Scientist: The target is a dinitrogenase iron-molybdenum cofactor biosynthesis domain-containing protein: MKIAAVSEDGVTISQHFGRAPFYVVVTVENDAIIAREKRDKMGHTQFSGETHTEGEDPRGHGFDPAAQSRHARMVEAISDCQVLLARGMGMGAYEYLRSKGIQPIITEIASIDEAVQAYLKGTLLNRVEKLH

The starting design is a 69-residue minibinder: SAAEEYAEAAQDYQDMARKYRHESRKLRRMQRSGKSSRRELARVRHKVDFARAFMRKAIRRMREILAAQ

Folding the sequences together gives this model.
């Protein structure tokens, strides 16, 4: 299986799913990490300088048409992953990932390796109450 | 499989039930205090509504899976 984590430094999980510049993708077989790679995350900076129209969608931030298009671009690089780890994420991104068969997990664990090990042990909590 | 799809929908429901309870308690506290702006209240109301709608989708999905058996 493949587990993705959004990252800004290659070792820790980002607090910002939308702004993180890349993914760290680990491949796991028999509860062991067998491969690790870095993938560029499309769309994280392509909208810098764009004006977000907050409040036009009754569901709020993260549900406007521009946000959904950003979600699609960002998620393209991890379409082969089963799980996405983040320390912060919007409700719209969470729903989008679920709709694509990717399980998002909102963790407070900062280390990618530690969070992956906790996931494999079945002890990684999904802090969905932290969605913004 | 149908069993796996049902378990996923049930997990989605349980996850959003926690979010729903959390944001509902927050909204009640903010309303009692009277110190929150209209925008802040609207954001939390939206989170409550989002979680409720997500839970309804999960229930519909579970019903559809059972009906297809």
């Amino acid at each position: 299986m493949k587990i993705a984590a959004v990252s800004e430094d290659g070792v820790t999980i980002s607090q910002h799913f939308g702004r993180a510049p890349f993914y760290v993708v680990v491949t796991v077989e028999n509860d062991a990490i067998i491969a690790r790679e870095k993938r560029d995350k499309m769309g994280h900076t392509q909208f810098s300088g764009e004006t977000h129209t907050e409040g036009e969608d009754p569901r709020g931030h993260g549900f406007d048409p521009a946000a959904q298009s950003r979600h699609a671009r960002m998620v393209e690089a991890i379409s082969d992953c089963q799980v996405l780890l983040a320390r912060g994420m919007g409700m719209g991104a969470y729903e989008y990932l679920r709709s694509k068969g990717i399980q998002p997990i909102i963790t407070e664990i900062a280390s990618i390796d530690e969070a992956v090990q906790a996931y494999l042990k079945g002890t990684l909590l999904n802090r969905v109450e932290k969605l913004h | 499989s149908a069993a796996e799809e049902y378990a996923e929908a049930a997990q989605d429901y349980q996850d959003m039930a926690r979010k729903y309870r959390h944001e509902s308690r927050k909204l009640r506290r903010m309303q009692r205090s009277g110190k929150s702006s209209r925008r802040e209240l609207a954001r939390v109301r939206h989170k409550v509504d989002f979680a409720r709608a997500f839970m309804r989708k999960a229930i519909r999905r579970m019903r559809e899976i059972l009906a297809a058996q």

How does it sit?

Colleague: Every structure and binding outcome here is computed, and none comes from measurement. On the binder's first helix, Asp12 pairs with target Arg98, Met16 meets target Tyr94, and Asp15, Arg18, Lys19 and His22 lie along the target's Asn126 to Leu131 stretch. On the second, His46 meets the target loop around Arg59, while Phe50 and Phe54 rest on the target helix bearing Met91, Tyr94 and Glu95. Each mutant is compared with the reference, the best design so far.

Scientist: What does phenylalanine in place of His46 do?

Colleague: His46 lies against target Arg59 and hydrogen-bonds to its backbone and that of Pro58. The change is predicted to be strongly deleterious. No reliable pose emerges, perhaps because phenylalanine cannot form those bonds.

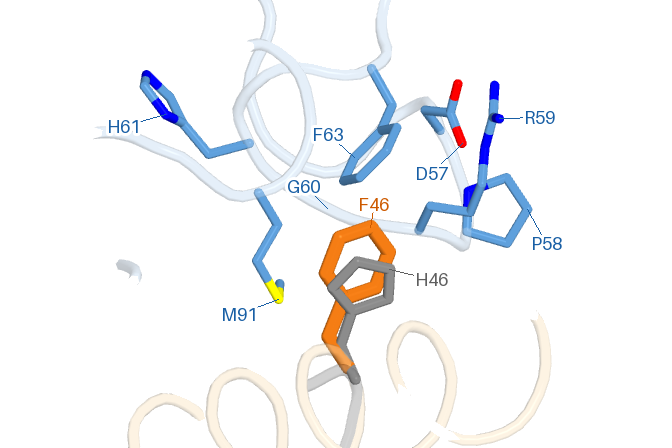
Phenylalanine (orange) in place of His46 (gray), overlaid on the earlier pose near target Pro58, Arg59 and Phe63 (blue). Dashes in these pictures mark polar contacts in a single prediction; some don't hold up in repeat predictions, and the text doesn't count them.

Scientist: And methionine in place of Asp15?

Colleague: Asp15 rests against target Val128. This mutant is far inferior by the score and cannot be placed with confidence. The site may prefer a short, polar side chain.

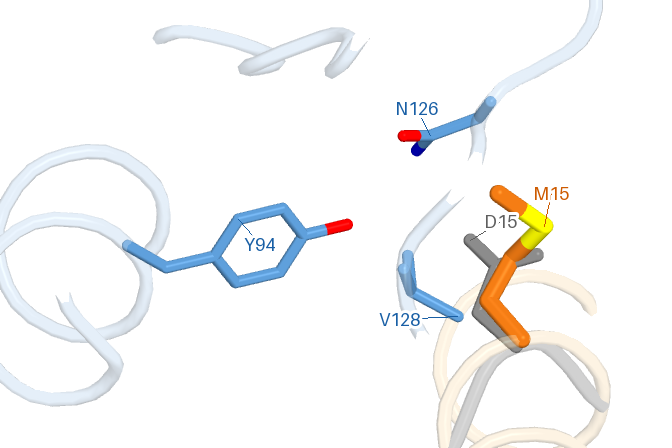
Methionine in place of Asp15, overlaid on the earlier pose near target Asn126 and Val128.

Scientist: Isoleucine in place of Glu23?

Colleague: Glu23 only grazes target Glu129 and Leu131. The change is predicted to be highly deleterious, leaving the pose uncertain. Such faint contacts don't explain the loss.

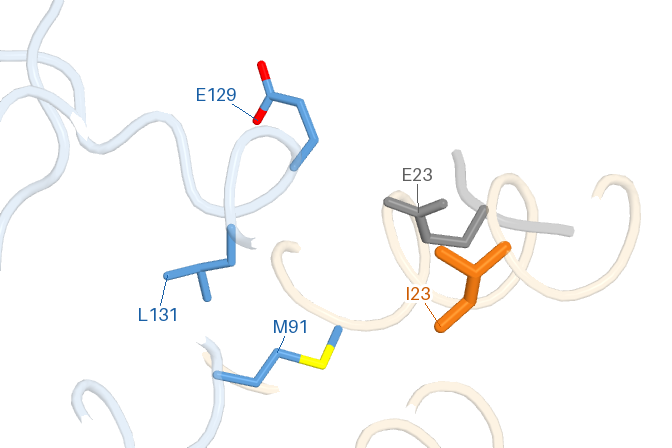
Isoleucine in place of Glu23, with target Met91, Glu129 and Leu131.

Scientist: How about phenylalanine in place of Met16?

Colleague: Met16 leans on target Tyr94. This is predicted to be beneficial, and the mutant becomes the reference. Phe16 keeps that contact and adds target Val128 and Leu131, so its ring probably bridges a hydrophobic patch. Elsewhere, binder Phe54 shifts from target Glu95 to Arg98, and binder Lys57 loses its salt bridge to Glu95.

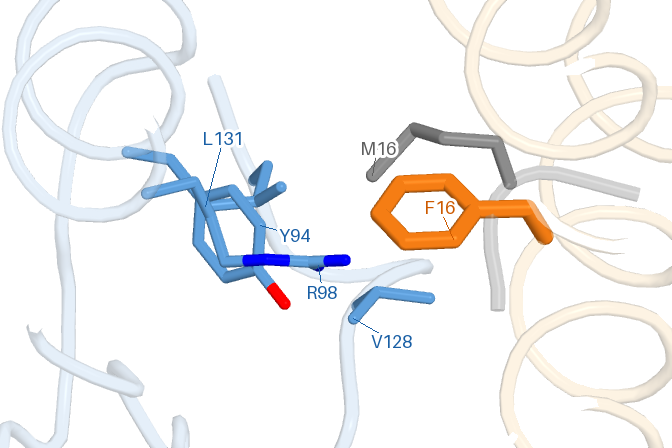
Phenylalanine in place of Met16, with target Tyr94, Val128 and Leu131.

Scientist: Glutamine in place of Arg43?

Colleague: In this reference, Arg43 on the second helix touches target Gly60 and shares a backbone-to-backbone hydrogen bond with target Pro58. The change is predicted to be neutral and is not kept. Gln43 has no lasting contact, and binder His46 and Phe50 lose target Phe63, suggesting some tolerance along this edge.

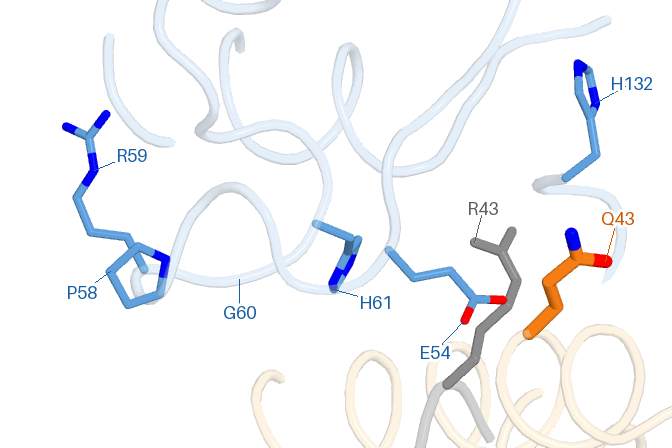
Glutamine in place of Arg43, with target Glu54, Pro58 and Gly60.

Scientist: What about asparagine in place of Asp15, together with leucine in place of His22?

Colleague: Asp15 now just brushes target Asn126 and Val128, and His22 has no stable partner. The mutant is superior by the score, so both changes carry forward. Asn15 remains peripheral, Leu22 settles against target Glu129, and binder Phe54 regains target Glu95. Leucine may cover the nonpolar part of Glu129, or removing aspartate's charge may help, but neither change can be credited alone.

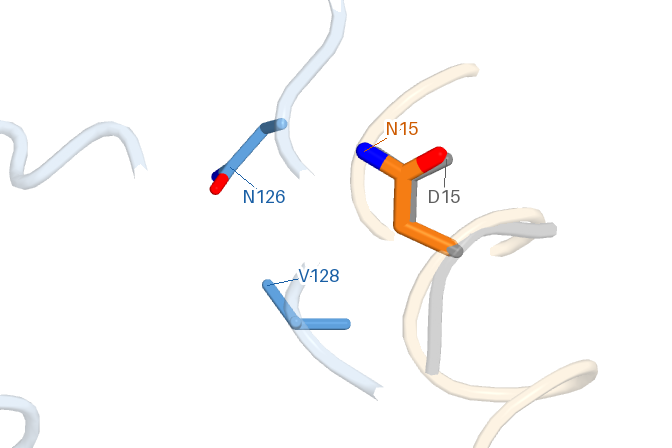
Asparagine in place of Asp15, with target Asn126 and Val128.

Scientist: Tyrosine in place of His46, with arginine in place of Asp49?

Colleague: His46 touches target Arg59 and Phe63 and hydrogen-bonds to the Arg59 backbone. Asp49, a turn along, makes no consistent contact. Together they are predicted to be deleterious to replace in this way. Tyr46 adds target Met91 but lacks the hydrogen bond, Arg49 finds no partner, and binder Phe50 loses target Phe63 and Glu95. The missing bond may matter, as with phenylalanine, though Arg49 could contribute.

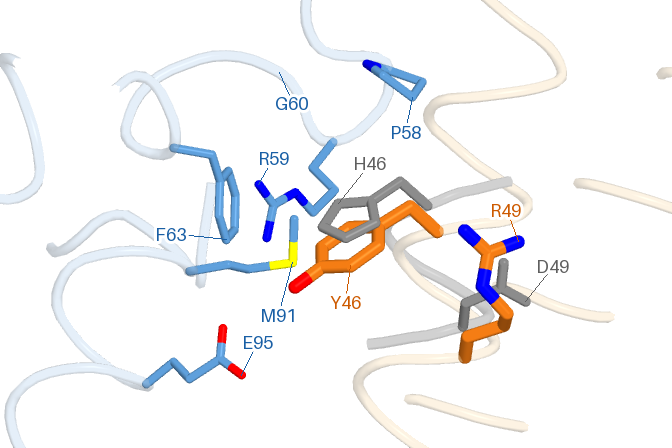
Tyrosine in place of His46 and arginine in place of Asp49, with target Arg59, Phe63 and Met91.

Scientist: Methionine in place of Phe54?

Colleague: Phe54 lies across target Tyr94, Glu95 and Arg98. By the score, this mutant is far inferior. Met54 only skims Tyr94 and Arg98, and binder Phe50 loses Tyr94. A broad ring probably covers this surface better than a flexible chain.

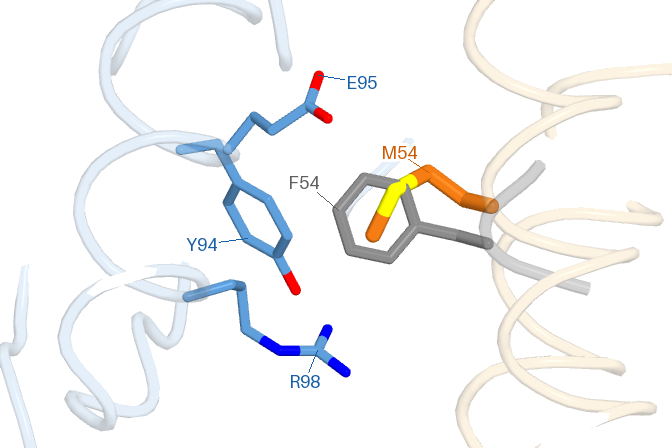
Methionine in place of Phe54, with target Tyr94, Glu95 and Arg98.

Scientist: And methionine in place of Lys19?

Colleague: Lys19 contacts target Val128 and Glu129 and hydrogen-bonds to the backbone of target Leu131. The change is predicted to be strongly beneficial, giving a new reference. Met19 keeps the packing without the bond, while binder His46 gains target Met91 and binder Phe50 gains Leu131. Methionine likely fills the space without the cost of burying a charge. The gain comes despite binder Arg18 nearing the similarly charged target Arg127.

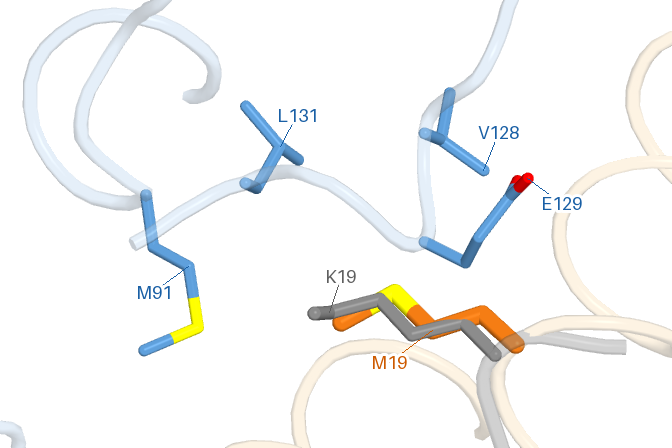
Methionine in place of Lys19, with target Val128, Glu129 and Leu131.

Scientist: What happens with glutamine in place of Phe16?

Colleague: Phe16 spans target Tyr94 and Val128. The mutant is far inferior by the score, with no dependable pose. A polar amide presumably suits this patch less than methionine or phenylalanine does.

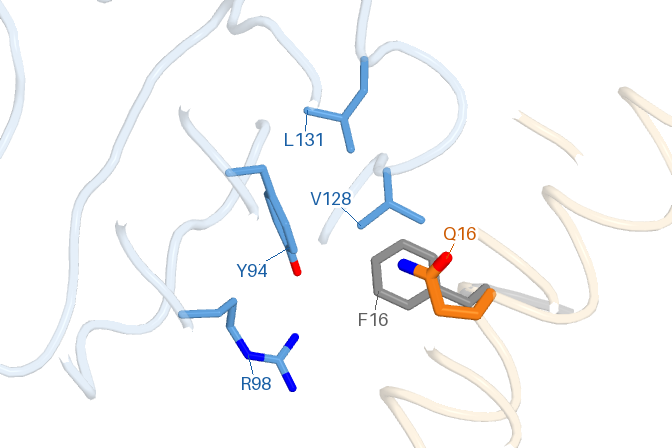
Glutamine in place of Phe16, overlaid on the earlier pose near target Tyr94 and Val128.

Scientist: Methionine in place of Phe50?

Colleague: Phe50 nestles among target Phe63, Met91, Tyr94, Glu95 and Leu131. This is predicted to be severely deleterious. Met50 retains only Met91, the binder shifts, and its His46 loses target Arg59 and Phe63. The ring seems to set the binder's position.

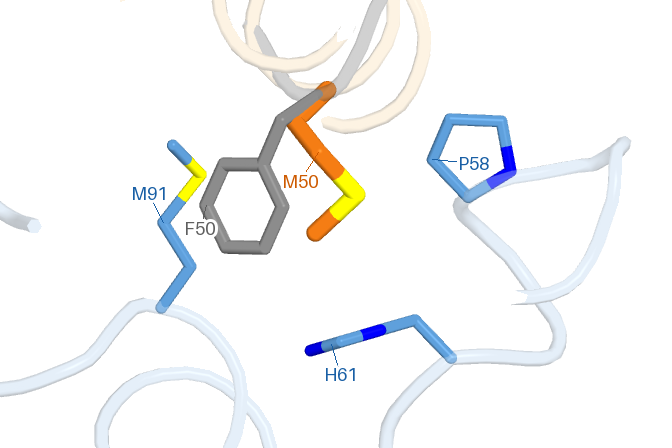
Methionine in place of Phe50, with the old binder overlaid on the new pose near target Pro58, His61 and Met91.

Scientist: Arginine in place of Ser24?

Colleague: Ser24, on the first helix, has no persistent contact with the target. The change is predicted to be neutral, so the reference stands. Arg24 has none either, which probably explains the indifference.

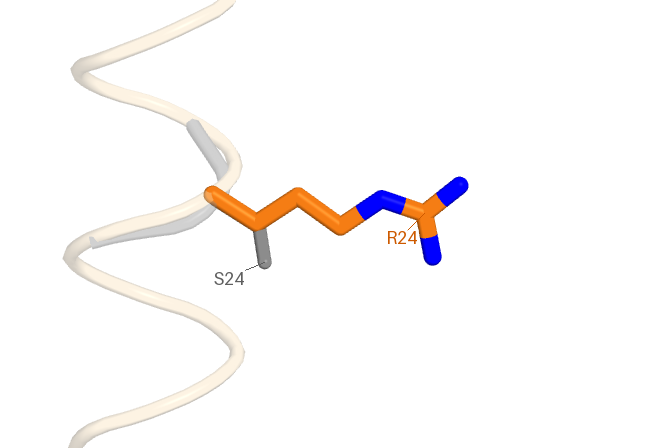
Arginine in place of Ser24, with no target residue near enough to draw.

Scientist: How about valine in place of Phe50?

Colleague: That ring reaches from target Phe63 across the Met91 helix to Leu131. The mutant is far inferior by the score. Val50 touches only target Met91 and Glu95, and is probably too short to fill the site.

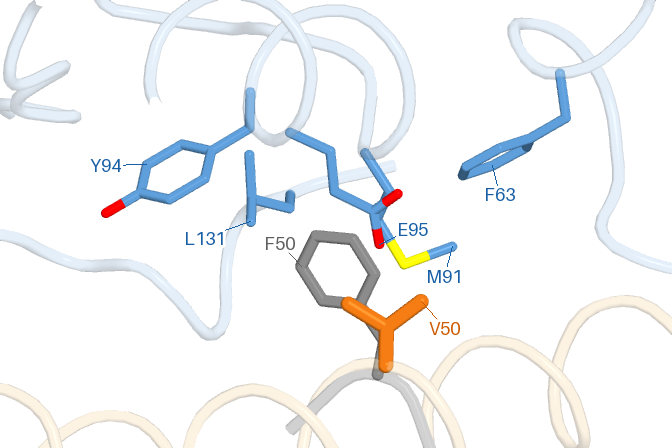
Valine in place of Phe50, with target Phe63, Met91, Tyr94, Glu95 and Leu131.

Scientist: Phenylalanine in place of Lys47?

Colleague: Lys47, on the second helix, lies against target Met91. The change is predicted to be deleterious. Phe47 keeps Met91 and adds target His132, so the contacts don't account for the decline.

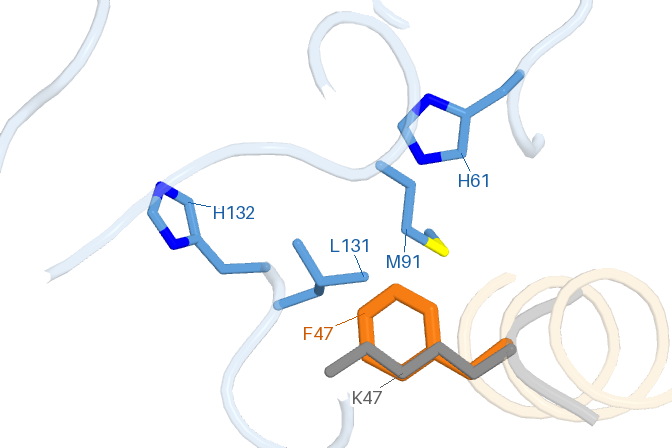
Phenylalanine in place of Lys47, with target Met91 and His132.

Scientist: Glutamate in place of Asn15?

Colleague: Asn15 lightly touches target Asn126 and Val128. By the score, the mutant is inferior. Glu15 makes the same faint contacts, so the cause is unclear, though added length or negative charge may be unwelcome.

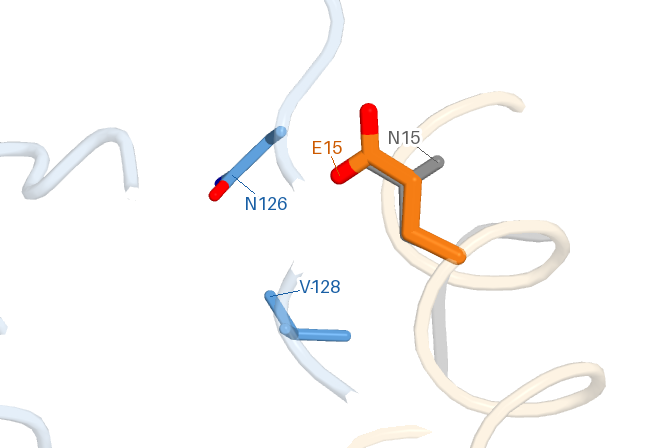
Glutamate in place of Asn15, with target Asn126 and Val128.

Scientist: And phenylalanine in place of Met19?

Colleague: Met19 sits on target Val128 and Glu129. This is predicted to be neutral, and methionine stays. Phe19 meets the same residues, suggesting that either sizeable nonpolar side chain serves.

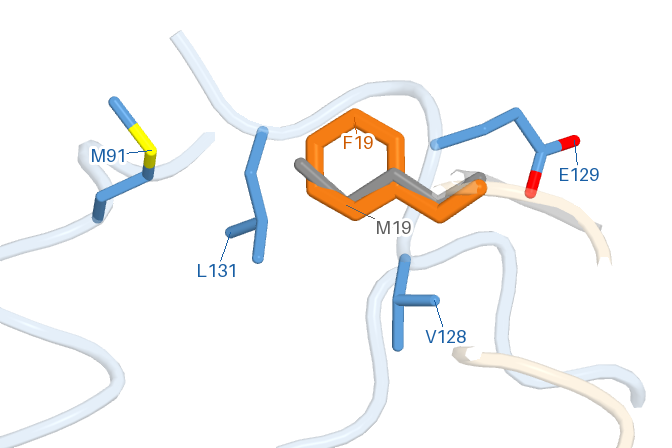
Phenylalanine in place of Met19, with target Val128 and Glu129.

Scientist: Glutamine in place of Asn15, with tyrosine in place of Phe50?

Colleague: Asn15 skims target Asn126 and Val128, while Phe50 contacts target Phe63, Met91, Tyr94, Glu95 and Leu131. The pair of changes is predicted to be strongly deleterious. Gln15 rests on Asn126. Tyr50 keeps only Phe63 and Met91, hydrogen-bonding to the latter's backbone, and binder Phe54 loses Glu95. The hydroxyl may displace the ring, but the two effects cannot be separated.

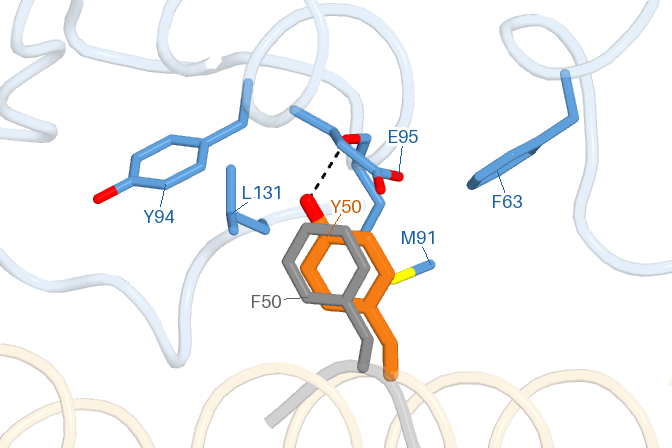
Tyrosine in place of Phe50, with target Phe63, Met91 and Tyr94.

Scientist: Which design is best overall?

Colleague: The one with asparagine in place of Asp15, phenylalanine in place of Met16, methionine in place of Lys19 and leucine in place of His22: SAAEEYAEAAQDYQNFARMYRLESRKLRRMQRSGKSSRRELARVRHKVDFARAFMRKAIRRMREILAAQ

It is far superior to the start by the score, and its interface is predicted with confidence.

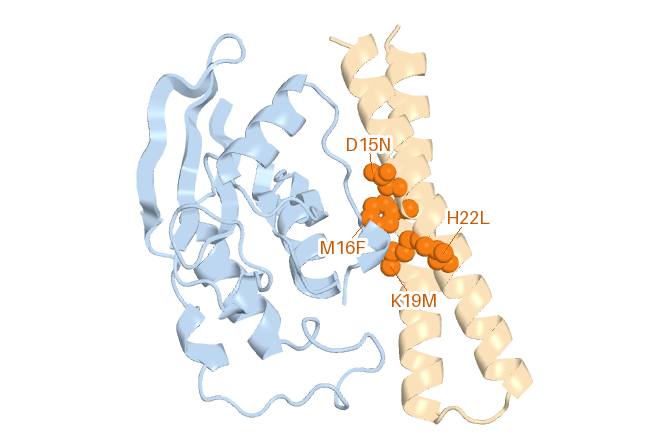
The final complex, with the target pale blue, the binder pale orange and the changed side chains as orange spheres.

Scientist: So what does this target want from a binder?

Colleague: The predictions favor phenylalanines at binder positions 16, 50 and 54, covering the surface around target Met91, Tyr94 and Val128. They also favor methionine or phenylalanine at 19, and histidine at 46 to hydrogen-bond with the target's loop backbone. Binder Asn15 and Leu22 are favored as a pair. Binder Asp12 keeps its salt bridge to target Arg98, though no mutant tests it, and positions 24 and 43 tolerate the changes tried.

The predictions argue against smaller side chains at 50 or 54, a polar one at 16, longer ones at 15, isoleucine at 23, and phenylalanine at 46 or 47. Added hydrophobic bulk is favored where it meets the central patch, and can be costly around the rim.